The site on this AbiV family abortive infection protein from Alphaproteobacteria posed a problem of mixed chemistry. Its helices and loops presented nonpolar side chains alongside acidic groups, basic groups and exposed backbone, all of which a 71-residue helical minibinder had to accommodate. Every structure and binding effect described here was predicted by computer, not measured.

Target: MIDEGQEGKFGPTGIAVMESAVTFGGALYGEATVVDFNSAFYHIVALLDDAAVLFERSSFNTSAFLAITAIEETAKAHVGLFRKGGDVAKRKGRDPLRDHKKKHQMGVLPTVFMGDRLTTVLGKDACVRLENEAQTDGFTTTREASLYCARLNGRFVTPRGAVTRARARELLLLAIETLDDSLVGYSSHTMAERGRIDMLFDRIASMSEDR

Starting binder: SDDDDDDDLEILALAVAGAMLNKLKKKGYDFITIDDVFEIVEEVKDVTDVNDLIEKIKEITEEILIEIIKN

Each step mutated the binder and was compared with the parent sequence, the best design up to that point.

The first step was A15V, in helix 1, where the alanine had touched only target M106. Predicted binding was stronger, and the variant became the parent sequence. Valine kept that contact and also reached target H78 and V79, probably filling space that a methyl group had left empty. Several polar contacts elsewhere rearranged as well.

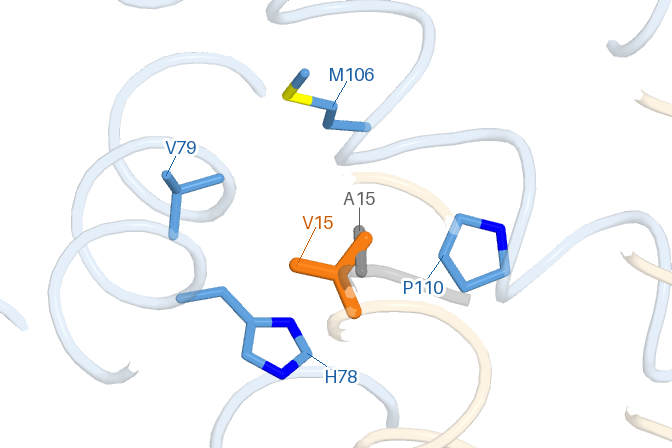
A15V beside target H78, V79, M106 and P110, with the old side chain gray, the new one orange and target residues blue. Here and below, any dashes link polar atoms that lie close in one sampled model; a bond that most other predictions lack is treated as absent in the text.

L12T/N22Y followed, both in helix 1. L12 had rested on target M106 and L109, while N22 had hydrogen-bonded to the target's S182 backbone and lain against V184, G185 and Y186. The calculation strongly disfavored the pair, which was dropped. No reliable binding arrangement emerged, so new contacts could not be assigned. Lost nonpolar surface at 12 and crowding at 22 were both plausible causes.

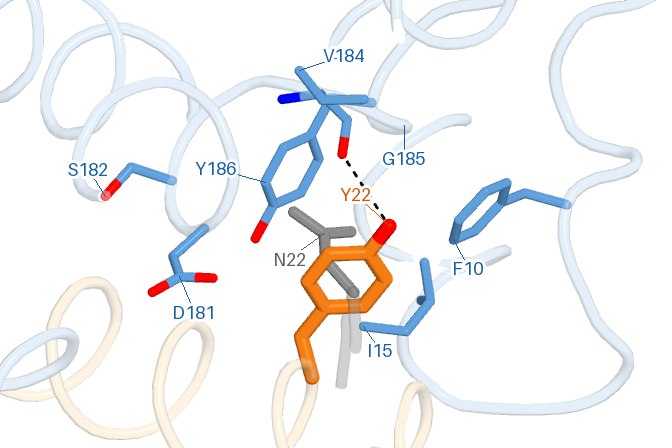
N22Y near target D181, S182, V184, G185 and Y186.

S1N/F38Y changed a terminal serine with no persistent target contact and a helix 2 phenylalanine that leaned on target F82. Predicted binding was essentially unchanged, and the parent sequence stayed. N1 remained free and Y38 met the same target ring, so the added hydroxyl apparently offered little.

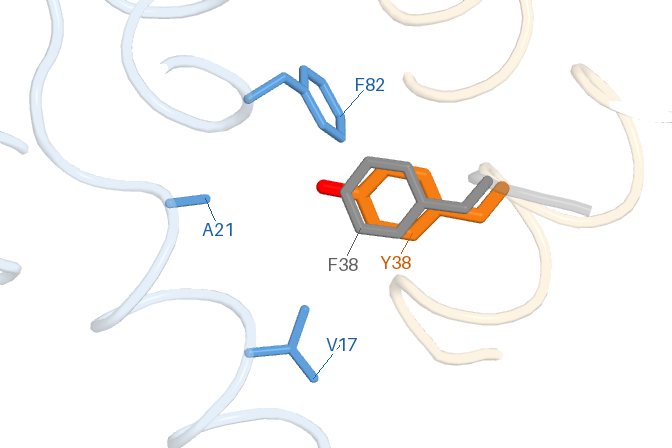
F38Y with target V17, A21 and F82.

In N22S/K23Q, the asparagine that contacted target S182 and the V184–Y186 loop was replaced along with its neighbor, which had touched target M114 and formed a salt bridge with D116. Predicted binding was much weaker, and neither mutation was kept. S22 hydrogen-bonded to the target's V184 backbone but no longer packed along the loop. Q23 retained target M114 and hydrogen-bonded to D181, without the salt bridge. Either the reduced packing or the missing charge could have been responsible.

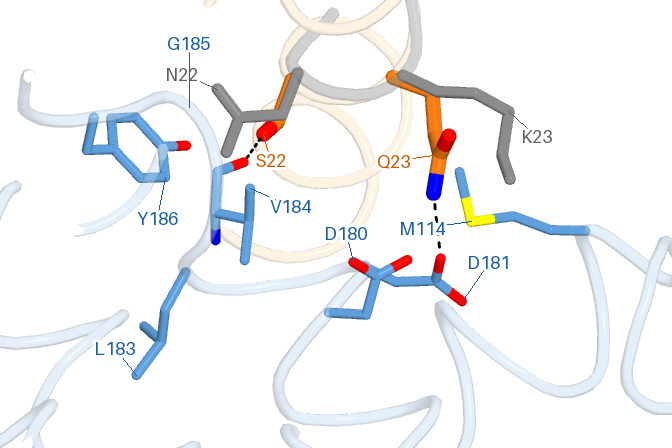
N22S/K23Q among target M114, D181, V184, G185 and Y186.

The next step, L12F/N51D, altered the leucine lying on target M106 and L109 and a helix 3 asparagine that grazed target F113, E131 and Q135. The variant was inferior by the score and was set aside. F12 kept the leucine's partners and D51 only brushed target Q135, but the binder shifted, separating its V15 from target M106 and breaking the salt bridge from its D8 to target K102. The larger ring may have forced that movement, although a new negative charge near target E131 was also suspect.

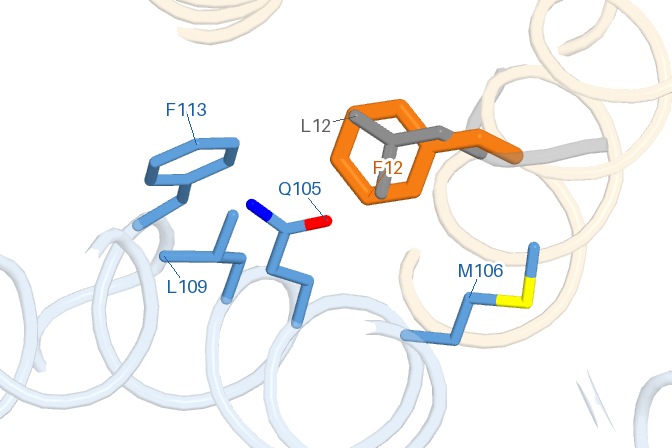
L12F with target Q105, M106, L109 and F113.

D7E/K23R lengthened two side chains in helix 1 while preserving their charges. D7 had only skimmed target R91, and K23 had contacted target M114 and D116. The calculation favored this variant, so both mutations entered the parent sequence. E7 formed a salt bridge with target R91. R23 stayed on target M114, hydrogen-bonded to the G115 backbone, and paired with E177 and D181 in place of D116. Extra reach and arginine's several hydrogen-bond donors probably suited these charged patches, though the two contributions were not separated.

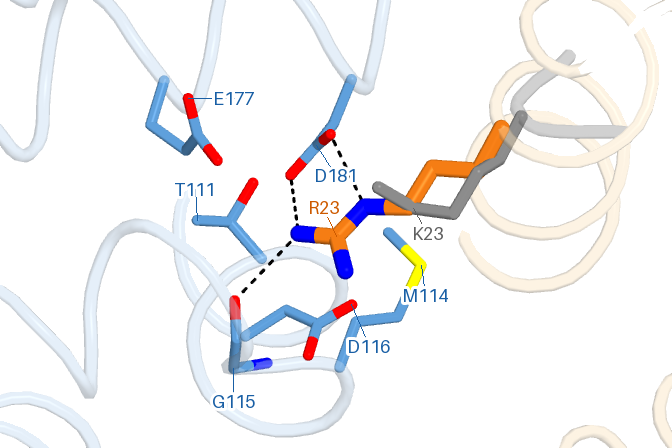
K23R with target M114, G115, D116, E177 and D181.

I11W/R23K replaced a helix 1 isoleucine seated on target V79 and M106, and returned the arginine that engaged target G115, E177 and D181 to lysine. Predicted binding was reduced, leaving the parent sequence in place. W11 added contacts with target R83 and D87, while K23 fell back to target M114 and D116. Losing the arginine's network may have outweighed the added surface, or the indole may itself have fitted poorly.

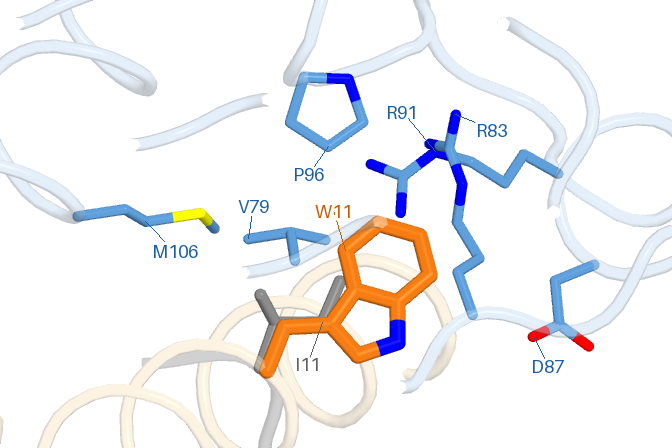
I11W beside target V79, R83, D87 and M106.

D4S/K26G acted at opposite ends of helix 1. D4 had lain against target R91 and K92 and hydrogen-bonded to the K92 and G93 backbone. K26 had formed a salt bridge and a hydrogen bond with target D180, packed against V184, M191 and R194, and hydrogen-bonded to R194 through its own backbone. The pair was predicted to weaken binding greatly and was discarded. S4 made only glancing contact with target R91, G26 held no lasting contact, and binder R23 lost target G115 and E177. The helix had probably lost an anchor at each end, and glycine may also have destabilized it.

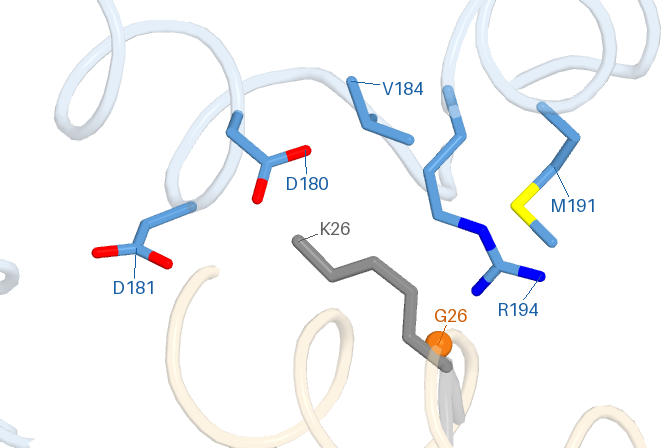
K26G near target D180, V184, M191 and R194.

V15E was tried alone, at the valine nestled among target H78, V79 and M106. It proved far inferior by the score, so valine was retained. Glutamate kept all those neighbors and even gained hydrogen bonds to target H78 and the V79 backbone. These probably could not repay the cost of stripping water from a carboxylate in a largely nonpolar pocket.

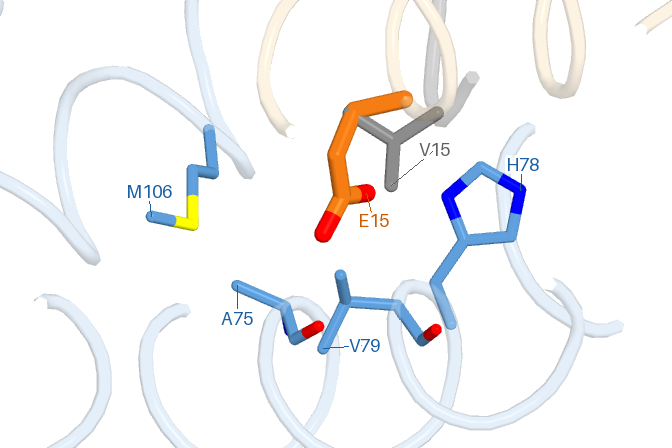
V15E among target A75, H78, V79 and M106.

D5E/M20H involved two helix 1 residues, an aspartate without a regular target partner and a methionine touching target M114. The calculation showed no clear preference, and the parent sequence was kept. E5 stayed unengaged and H20 still met target M114, suggesting that this contact did not specifically require methionine.

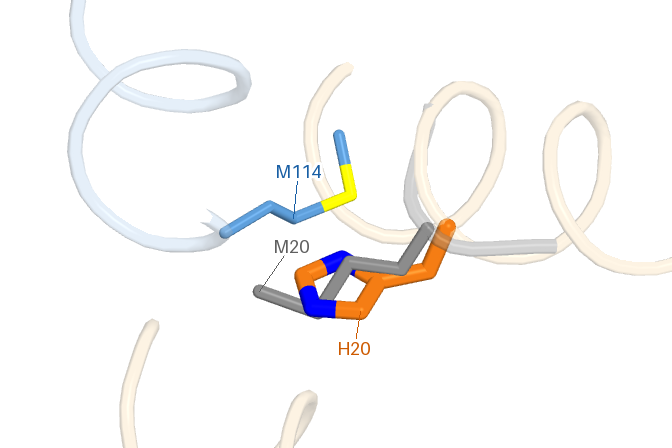
M20H next to target M114.

V16I added one carbon to a helix 1 residue that sat against target P110. The mutation was predicted to weaken binding and was not adopted. Isoleucine reached target F113 as well as P110, but in helix 3, binder I54 lost target L109 and binder E55 lost F113. The added bulk seemed to have gained its contact at that helix's expense.

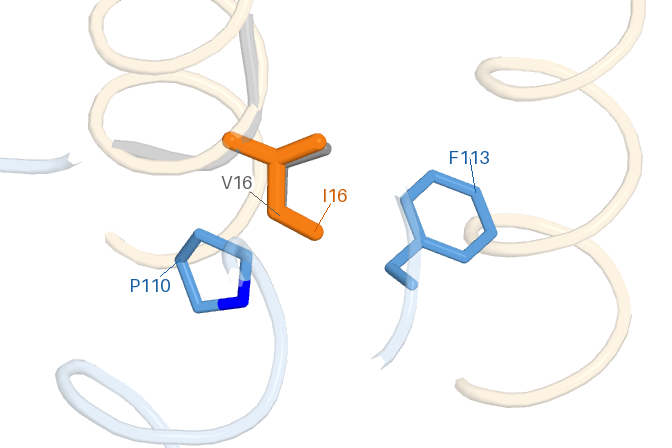
V16I with target P110 and F113.

D8K/E55D came next. D8, in helix 1, had formed salt bridges with target R91 and K102, and E55 had packed against target F113. Predicted binding was weaker, and the pair was rejected. K8 placed a positive charge close to target K102, while the shorter D55 made no sustained contact. Replacing attraction with repulsion was a likely cause, but lost packing in helix 3 could have contributed.

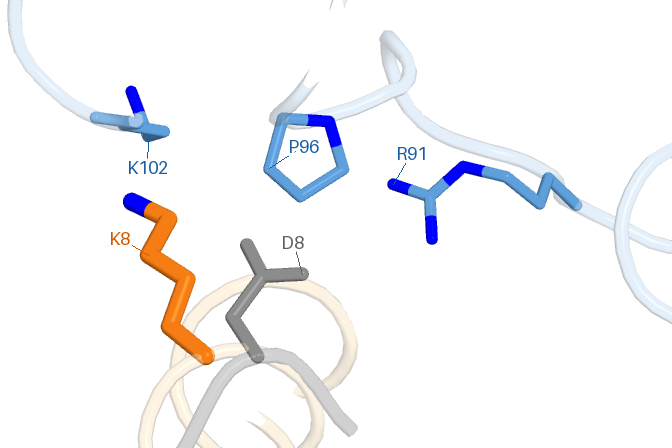
D8K near target R91, P96 and K102.

F38W enlarged the helix 2 ring resting on target F82. Predicted binding was about the same, so phenylalanine stayed. Tryptophan found no additional partner. Together with the earlier tyrosine, this suggested that the position accepted different aromatic rings without rewarding size.

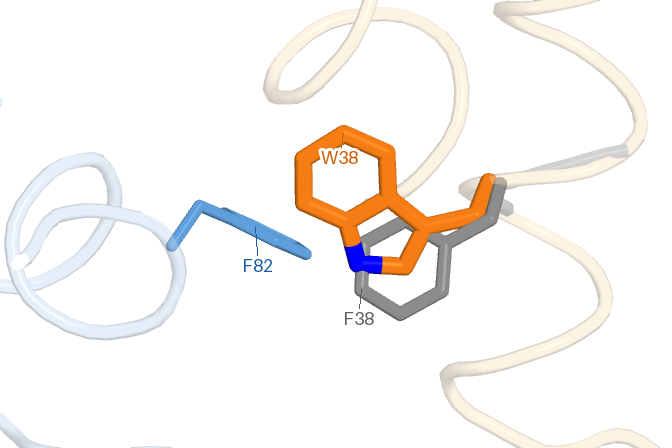
F38W against target F82.

I32L exchanged isomers at a binder loop position that had no consistent target contact. The variant was level with the parent sequence by the score and was not carried forward. Leucine likewise stayed off the target, which probably explained the indifference despite small contact gains by binder R23 and K26.

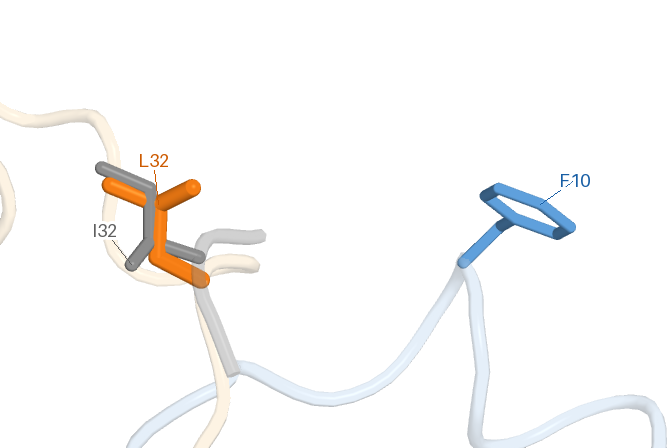
I32L in the vicinity of target F10.

I11L/A19S changed the isoleucine on target V79 and M106 and a helix 1 alanine lying against target D181. Predicted binding was improved, and the variant became the parent sequence. L11 kept both partners and added target R83. S19 preserved the alanine's packing and gained a hydrogen bond to the target's D181 backbone. Each mutation plausibly refined the fit with little added bulk, but neither was tested alone.

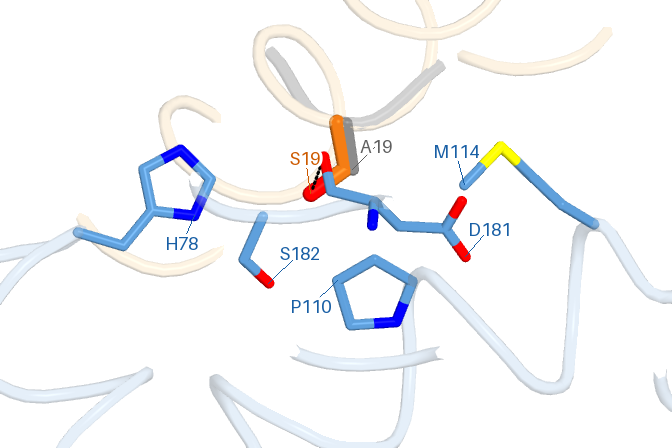
A19S with target H78, P110, M114, D181 and S182.

The best design overall therefore carried D7E/I11L/V15 in its first helix together with S19 and R23, differing from the start by D7E/I11L/A15V/A19S/K23R. Its predicted binding was much stronger than that of the starting binder, and its interface was modelled with confidence.

Final binder: SDDDDDEDLELLALVVAGSMLNRLKKKGYDFITIDDVFEIVEEVKDVTDVNDLIEKIKEITEEILIEIIKN

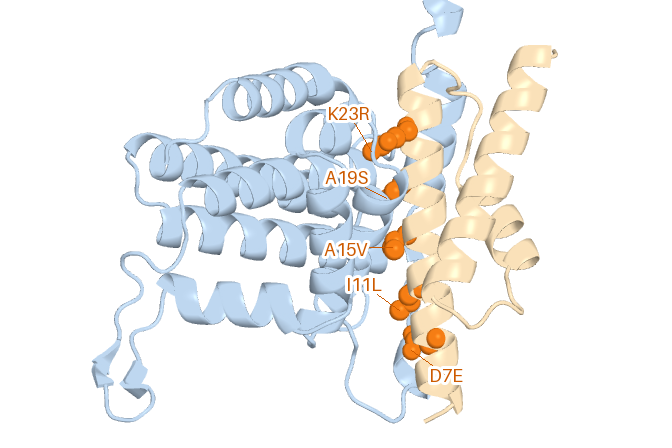
The whole final complex, with the target pale blue, the binder pale orange and side chains that differ from the start as orange spheres.

The predictions favored an interface carried mainly by helix 1, with moderately sized nonpolar residues in its middle. Binder L11, L12, V15 and V16 covered target V79, M106 and P110, and the clearest single preferences were valine at 15 and 16. Acidic binder residues at 4, 7 and 8 suited the basic region around target R83, R91 and K102. Farther along, the favored design used binder S19 and N22 to hydrogen-bond to the target backbone at D181 and S182, and binder R23 and K26 to engage target D116, E177, D180 and D181. These polar preferences rested on paired mutations and were less certain individually. Supporting contacts came from an aromatic residue at binder position 38 on target F82, and from binder I54 and E55 on target L109 and F113.

The calculations argued against a carboxylate at 15 and extra bulk at 16. More tentatively, they disfavored large rings at 11, 12 or 22, a positive charge at 8, and shortened side chains at 4, 12, 22, 23, 26 or 55.